The target was a DUF3768 domain-containing protein from Pseudomonadota.

Target sequence: MTSETTTLIAELNDLFRTTFLTGRVLMTEGVLVLPDHVQTLIVEGVQTFDAFGADNDPFGEHDFGAVTVEGHTVFWKIDYYAPDMIHGSEDPSNPAVTRRVLTIMLAREH

Starting nanobody, numbered sequentially along the chain: EVQLVESGGGVVQPGRSLRLSCAASGFDIGNYELSWVRQAPGKGLEWIGDILSSGRTRYNPSLKSLVTISRDDSTNTLYLQMNSLRAEDTAIYYCAKLSVIGRPLRFLWGKGTLVTVSS

Folding the sequences together gives this model.
């Protein structure tokens, strides 16, 4: 049982999702064609998301969620890469060997 | 031209307060997320907090009791109030605007203002 490791992963994911400072944030074409003010509300909805629970976050990593903004259902997901941006990270709890990518997408694009 | 200019840095004694300003031009700060971020010597970027387009403020939990972010839409200026300054608050302080244009998302940064907390 590595609840301490899971807590570290969730903290790193929360820092990234709430600040956008510790990884790359991508938006899909469906999000990018929306009006600028809607895109602003979408990114802020993702940054303020706090509705983690057993149904949507069973492993406690805080790496996926959904928000509804201006009538759009939006999914967000964090993926963990190795520094080469090709292979998966060997240890998502270690920022030195992990590169995080947050993708924001419409539900219909998932 | 979109521009952010920080001011108000300088040398201050421990325990004192300081208010930093970020003058924005080329856009209306009330429509965008604006952030304060600092970088201590030899350290990475540390998020201090931000103000969302709605006016809601968010803070780094470790700094929350020490800082306050506000904005004045009529002067297009963002503020950072810092209280009870400590030596570890020595850093370059930046304001940043989140740009939703393009992929990946990017911040537009100011030039920064240096705060040195020294006795």
């Amino acid at each position: 049982m590595t609840s301490e490791t899971t807590t570290l992963i969730a903290e790193l994911n929360d820092l990234f999702r709430t600040t956008f400072l510790t990884g790359r944030v991508l938006m899909t074409e469906g999000v990018l064609v929306l009006p600028d003010h809607v895109q602003t509300l979408i990114v802020e909805g993702v940054q303020t998301f706090d509705a983690f629970g057993a149904d949507n976050d069973p492993f406690g990593e805080h790496d996926f969620g959904a928000v509804t903004v201006e009538g759009h259902t939006v999914f967000w997901k964090i993926d963990y890469y190795a520094p080469d941006m090709i292979h998966g990270s060997e240890d998502p709890s270690n920022p030195a060997v992990t590169r995080r990518v947050l993708t924001i997408m419409l539900a219909r694009e998932h | 031209e979109v521009q952010l200019v920080e001011s108000g840095g300088g040398v201050v004694q421990p325990g004192r307060s300081l208010r930093l300003s970020c003058a924005a031009s080329g856009f209306d700060i009330g429509n965008y997320e604006l952030s304060w971020v600092r970088q201590a010597p030899g350290k990475g970027l540390e998020w201090i907090g931000d103000i969302l387009s709605s006016g809601r403020t968010r803070y780094n939990p470790s700094l929350k009791s020490l800082v306050t972010i506000s904005r004045d839409d009529s002067t297009n200026t963002l503020y950072l109030q810092m209280n009870s300054l400590r030596a570890e608050d020595t850093a370059i302080y930046y304001c940043a605007k989140l740009s939703v244009i393009g992929r990946p998302l990017r911040f537009l940064w100011g030039k920064g203002t240096l705060v040195t907390v020294s006795s």

Every structure and binding outcome here came from computation, and none was measured.

The first round changed Arg58 to Asn in the nanobody's CDR2. The arginine had hydrogen-bonded to the target's backbone at Thr18 and Gln47. When it came to this mutation, predicted binding got far worse. The variant had no reliable placement on the target, and the starting design remained the current lead. Asparagine is much shorter than arginine and uncharged, so it probably could not engage the same backbone groups.

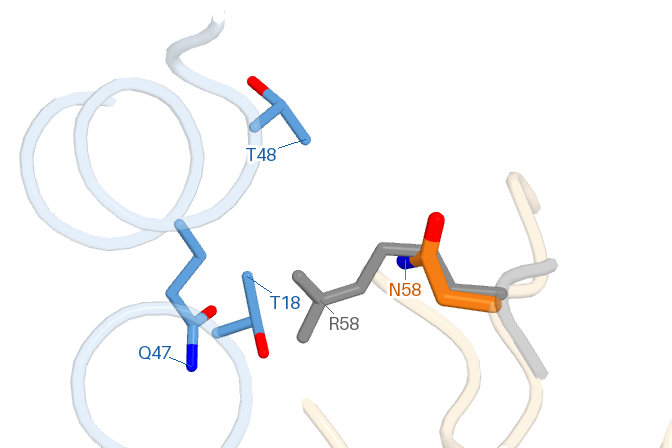
Arg58 to Asn, with the old side chain in gray, the new one in orange, and the target's Thr18, Gln47 and Thr48 in blue. Each close-up shows one of several predicted models, with close polar atoms joined by dashes; the discussion ignores those that don't recur across predictions.

Round two changed Leu105 to Val in CDR3. The leucine had rested against the target's Phe20, Val25 and Met27, pairing its backbone with that of Val25. Predicted binding after the mutation: improved, making this the current lead. Valine kept all those contacts, and the binder's Val100 gained one with the target's Val43. As a compact, beta-branched residue, valine favors an extended backbone, which may suit a position alongside a target strand.

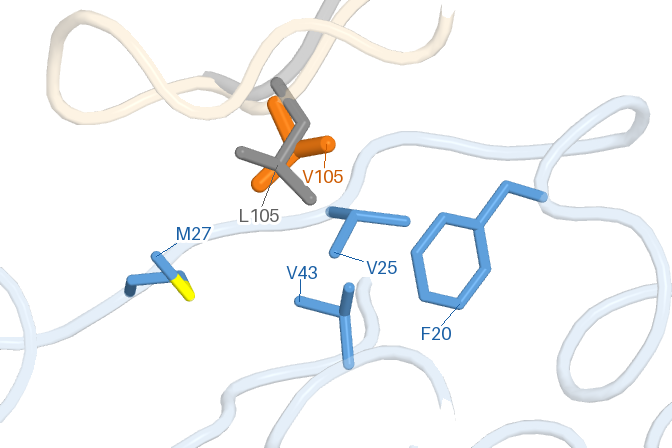
Leu105 to Val, with the target's Phe20, Val25, Met27 and Val43.

Next came Leu98 to Asn, at a CDR3 position that leaned on Phe20 in a target loop. Swapped into the current lead, the mutation severely impaired predicted binding. No dependable model of the complex emerged. This version of the nanobody may have relied on leucine's hydrophobic contact, which a small polar amide would replace poorly.

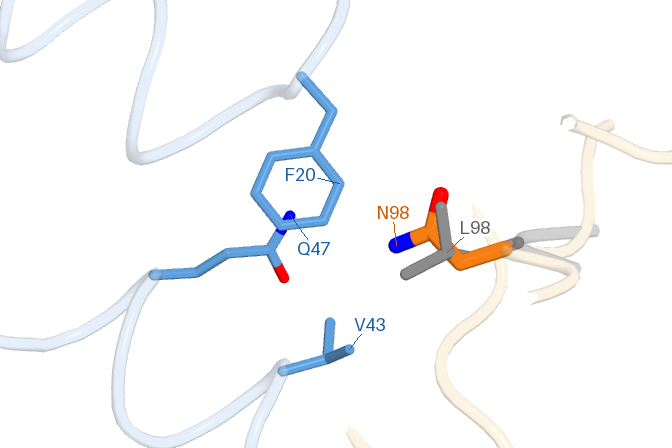
Leu98 to Asn, beside the target's Phe20, Val43 and Gln47.

Round four changed Leu98 to Ser, again replacing the side chain that met the target's Phe20. With serine there, predicted binding got far worse. The nanobody's position on the target became uncertain. Serine is tiny and polar, so it would probably leave the phenylalanine ring less well covered.

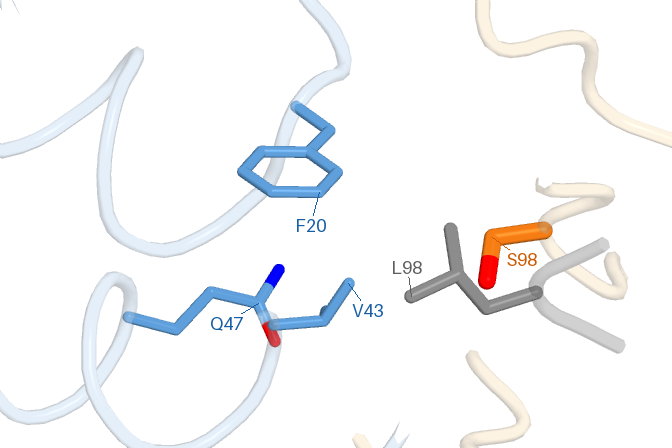
Leu98 to Ser, with the target's Phe20, Val43 and Gln47.

Round five changed Arg56 to Lys in CDR2, where the arginine only grazed the target's Thr48. Computed binding after the swap: about the same, so the mutation was not kept. Lysine made equally faint contact with Thr48. Exchanging one long, positive side chain for another apparently mattered little at the fringe of the interface.

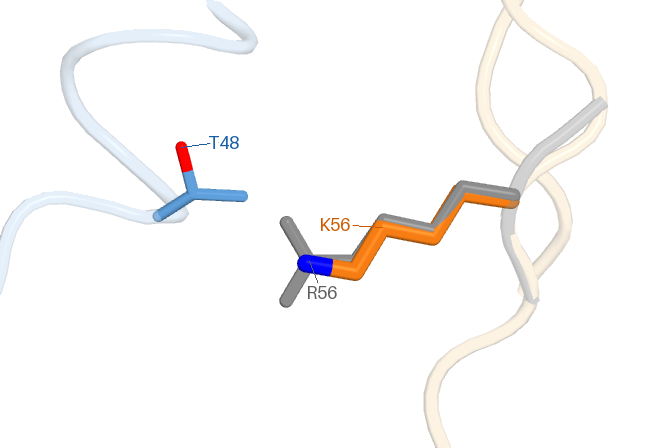
Arg56 to Lys, near the target's Thr48.

Round six changed Leu98 to Tyr, putting an aromatic ring where leucine had touched the target's Phe20. In the current lead, this impaired predicted binding, and leucine stayed. Tyrosine settled against Val43 on a target helix instead. The binder's Tyr32 and Arg58 gained hydrogen bonds to the target's Asp36 and Gln47, respectively, but its Glu33 lost one to Gln47. Its Val100 and Val105 also lost their packing against the target's Val43 and Phe20. The ring seems to have shifted this lead's interface at a net cost.

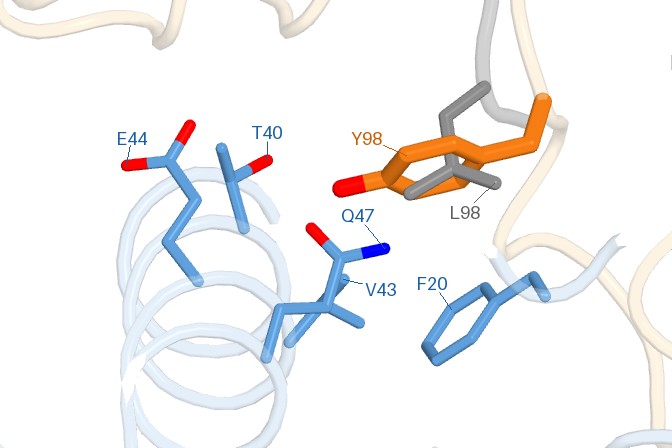
Leu98 to Tyr, among the target's Phe20, Thr40, Val43, Glu44 and Gln47.

In round seven, the mutation was Leu52 to Asp. This CDR2 leucine had lain against Glu44 on the target helix. When it came to aspartate, predicted binding got far worse. No trustworthy bound arrangement was found. A likely cause was the negative charge placed beside an already negative glutamate, together with the loss of leucine's packing.

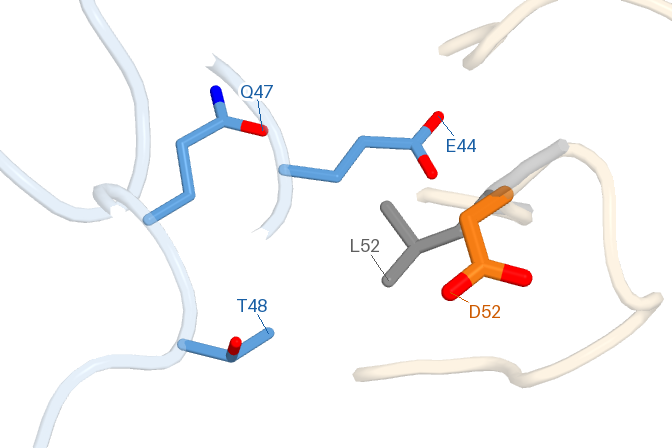
Leu52 to Asp, overlaid on the earlier design's pose, with the target's Glu44, Gln47 and Thr48.

Round eight changed Leu98 to Gln, revisiting the contact with the target's Phe20. Modelled binding after this mutation: sharply reduced. The complex was too uncertain to read contacts from. Glutamine is longer than asparagine or serine yet shared their fate, suggesting that this lead needed hydrophobic character here as well as reach.

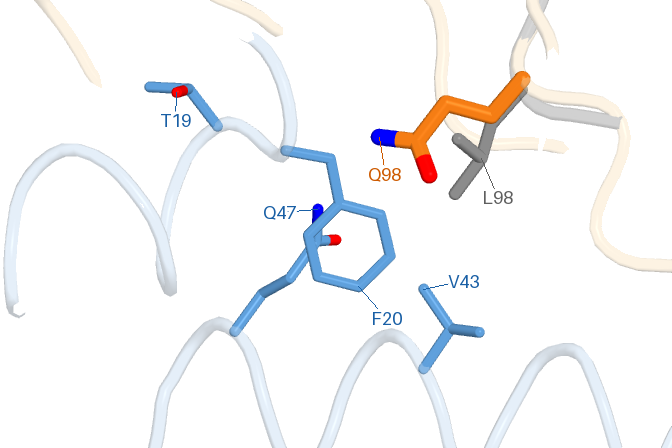
Leu98 to Gln, with the target's Thr19, Phe20, Val43 and Gln47.

Round nine changed Arg58 to Gln. In the current lead, the arginine hydrogen-bonded to the target's backbone at Thr18 and Gln47 and also lay against Gln47. Swapping in glutamine badly impaired predicted binding. The variant had no convincing placement and was set aside. Neither neutral amide had stood in for arginine, which pointed to a need for its length, its charge or its hydrogen-bonding guanidinium group.

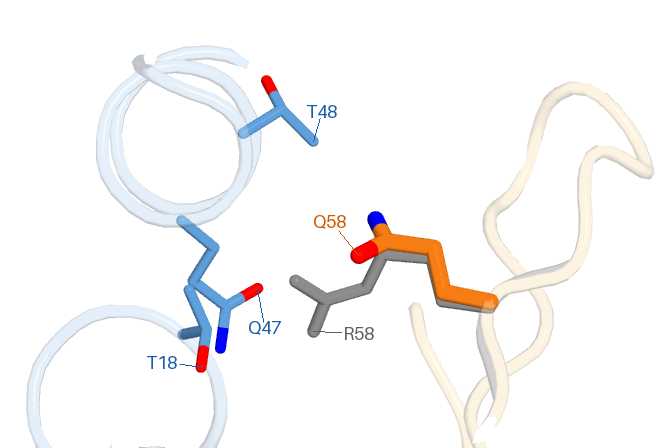
Arg58 to Gln, overlaid on the earlier design's pose, with the target's Thr18, Gln47 and Thr48.

Round ten changed Glu33 to Leu in CDR1. The glutamate had hydrogen-bonded to the target's Gln47 while sitting close to the target's Glu44. With this mutation, predicted binding got better, and the variant became the current lead. Leucine gave up the hydrogen bond and packed against Glu44. Elsewhere, the binder's Arg58 gained a hydrogen bond to Gln47, while its Val100 came away from the target's Val43. The likeliest benefit was relief from repulsion between the two glutamates.

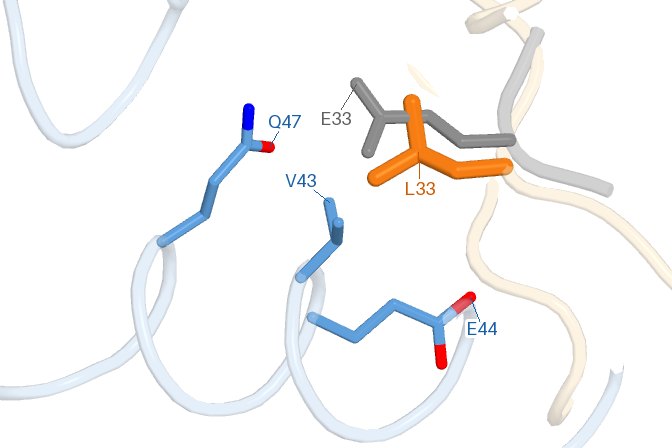
Glu33 to Leu, with the target's Val43, Glu44 and Gln47.

Then came Pro104 to Glu in CDR3, where proline had only brushed the target strand at Arg24, Val25 and Leu26. Predicted binding after the change: improved, so Glu104 joined Leu33 and Val105 in the current lead. The glutamate formed a salt bridge with Arg24 and rested against Leu26. It probably helped by offering the arginine an opposite charge while its nonpolar stem met the leucine.

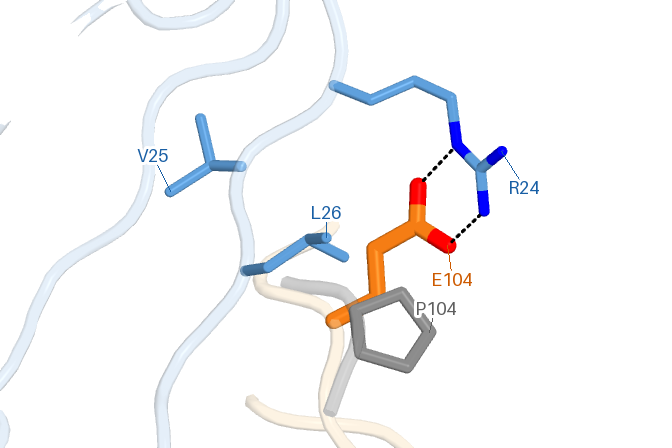
Pro104 to Glu, alongside the target's Arg24, Val25 and Leu26.

Round twelve changed the neighboring Arg103 to Tyr. The arginine's backbone had hydrogen-bonded to that of the target's Met27. Placed in the current lead, tyrosine did not appreciably alter predicted binding and was not retained. It preserved the bond and added packing against the target's Leu26. A bond between backbones needs no particular side chain, which may explain the tolerance.

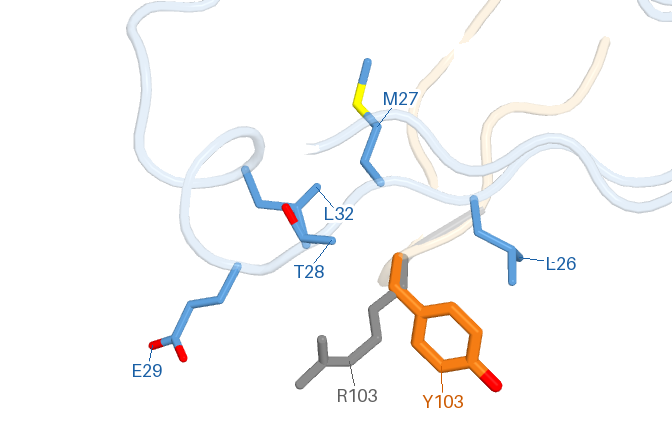
Arg103 to Tyr, with the target's Leu26, Met27, Thr28, Glu29 and Leu32.

Round thirteen changed Leu98 to Trp, replacing a leucine that still sat against the target's Phe20. When it came to tryptophan, predicted binding stayed about where it was, and the lead kept its leucine. The large ring lay against Gln39, Thr40 and Val43 on the target helix, and the binder's Val100 picked up the target's Leu32. These contacts may have offset the one lost with Phe20, or the lead may by now have depended less on this position.

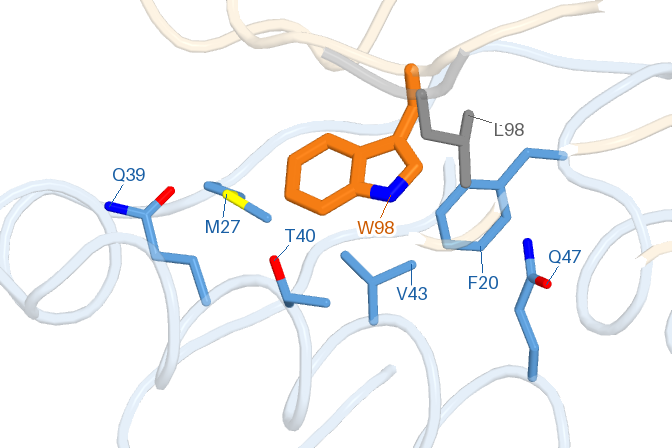
Leu98 to Trp, among the target's Phe20, Met27, Gln39, Thr40, Val43 and Gln47.

Round fourteen changed Asp50 to His in CDR2, where aspartate had scarcely reached the target's Gln47. Computed binding afterward: essentially unchanged, and Asp50 stayed. Histidine hydrogen-bonded to Gln47 and packed against it. Meanwhile, the binder's Arg58 moved onto the target's Thr48, losing its bond to the Thr18 backbone, its bond to the Gln47 side chain and its packing there. The two binder residues seemed to compete for Gln47, with gains and losses roughly cancelling.

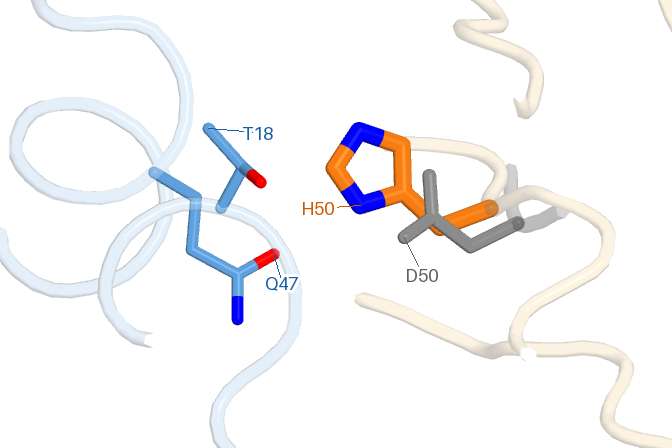
Asp50 to His, with the target's Thr18 and Gln47.

Round fifteen repeated Leu98 to Asn, removing the leucine beside the target's Phe20 from a lead that now carried Leu33 and Glu104. Swapped into this background, the mutation hardly altered predicted binding and was not adopted. Asparagine only skimmed the target's Phe20, Val43 and Gln47, and the binder's Val100 lost its contact with the target's Met27. The same mutation had been very costly in round three. Together, the changes at binder positions 33 and 104 had probably given the interface enough support to spare leucine's contact.

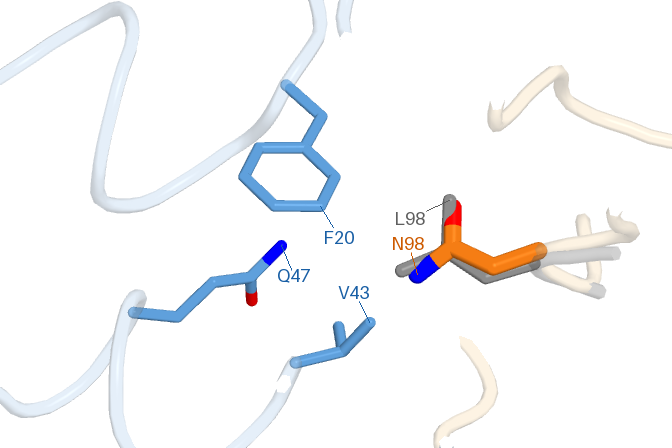
Leu98 to Asn, shown with the target's Phe20, Val43 and Gln47.

Round sixteen changed Arg103 to Phe, at the backbone pairing with the target's Met27. With phenylalanine, expected binding stayed roughly level, and the lead was unchanged. Like tyrosine, it kept the backbone bond and leaned on the target's Leu26. That extra contact apparently offered little net benefit, with or without a hydroxyl on the ring.

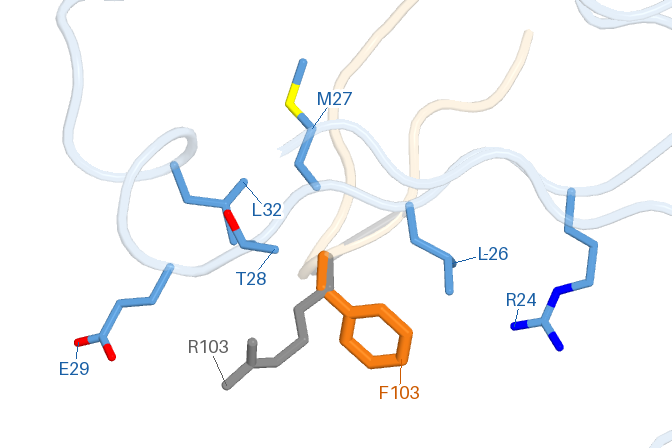
Arg103 to Phe, with the target's Arg24, Leu26, Met27, Thr28, Glu29 and Leu32.

Round seventeen changed Leu33 to Asn, replacing the CDR1 side chain that rested on the target's Glu44. Predicted binding after this mutation: about the same, so leucine remained. Asparagine traded that packing for a hydrogen bond to the target's Gln47. With a hydrophobic residue and a neutral polar one performing alike, the gain in round ten most plausibly came from removing the negative charge.

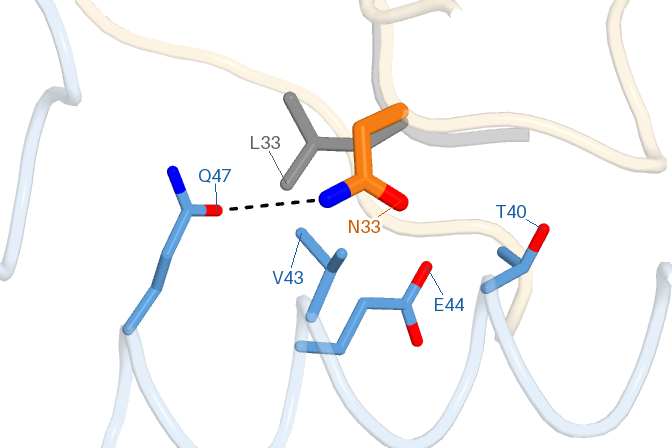
Leu33 to Asn, with the target's Thr40, Val43, Glu44 and Gln47.

Round eighteen changed Asn31 to Ser in CDR1, where asparagine made only glancing contact with the target's Thr40. Introduced into the current lead, serine left modelled binding much as it was and was not carried forward. It too only grazed Thr40, so neither side chain was likely to contribute much.

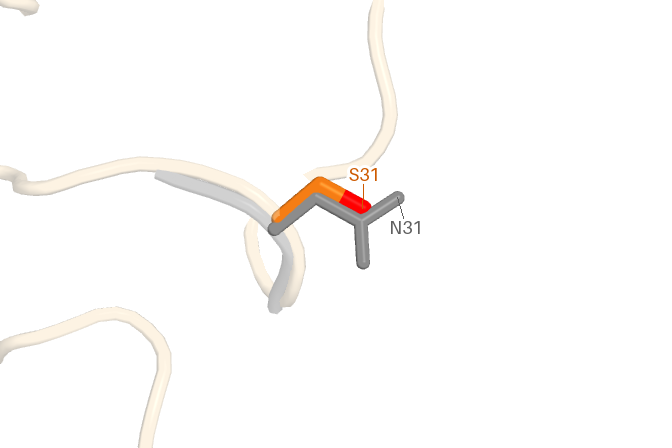
Asn31 to Ser, with no target residue close enough to be drawn.

Round nineteen changed Arg103 to Trp, again where the binder's backbone met that of the target's Met27. As for this mutation, predicted binding stayed about where it was, and arginine was retained. Tryptophan kept the backbone bond without adding packing. Three aromatic replacements had now matched arginine, suggesting that the backbone did most of the work here.

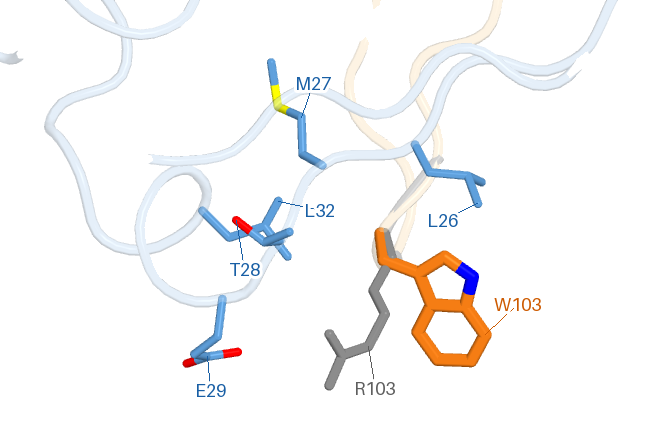
Arg103 to Trp, with the target's Leu26, Met27, Thr28, Glu29 and Leu32.

The best design in the series combined Glu33 to Leu, Pro104 to Glu and Leu105 to Val. Its predicted binding was far better than the starting nanobody's, and its interface was modelled with confidence.

Final sequence: EVQLVESGGGVVQPGRSLRLSCAASGFDIGNYLLSWVRQAPGKGLEWIGDILSSGRTRYNPSLKSLVTISRDDSTNTLYLQMNSLRAEDTAIYYCAKLSVIGREVRFLWGKGTLVTVSS

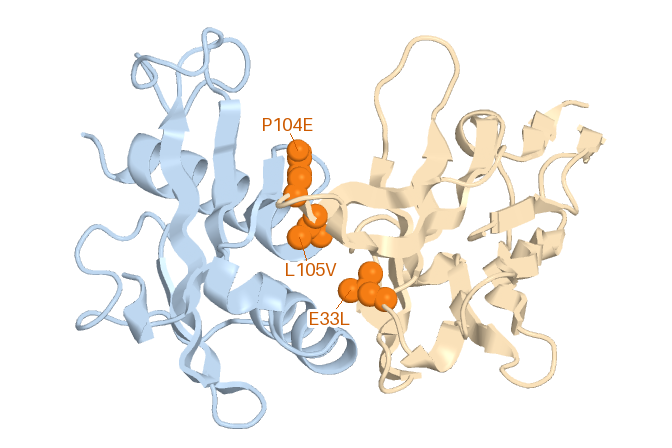
The whole final complex, with the target in pale blue, the binder in pale orange and the side chains that differ from the start as orange spheres.

Overall, the predictions favored a binder whose CDR3 ran along the target strand, with backbone hydrogen bonds from positions 103 and 105 to the target's Met27 and Val25. Valine was preferred over leucine at 105, and glutamate over proline at 104, opposite the target's Arg24. Position 103 accepted arginine or an aromatic ring. The target's Phe20 and Leu21 formed a hydrophobic patch covered by the binder's Val37, Trp47, Leu98, Val105, Phe107 and Trp109, although only 98 and 105 were varied. Leucine was the safest choice at 98, where polar replacements were costly in an earlier lead and asparagine was tolerated only after improvements elsewhere.

Along the target helix, the predictions favored keeping the binder's Arg58 within reach of the target backbone, and uncharged residues facing the target's Glu44: leucine or asparagine at 33, and leucine at 52. The binder's Tyr32 and Ser53, never varied, supplied hydrogen bonds to the target's Asp36 and Glu44, while the swaps at binder positions 31, 50 and 56 made little difference. The choices to avoid, by these predictions, were a negative charge near the target's Glu44, a shorter neutral amide in place of the binder's Arg58, and a polar residue at 98 unless the rest of the interface could make up for it.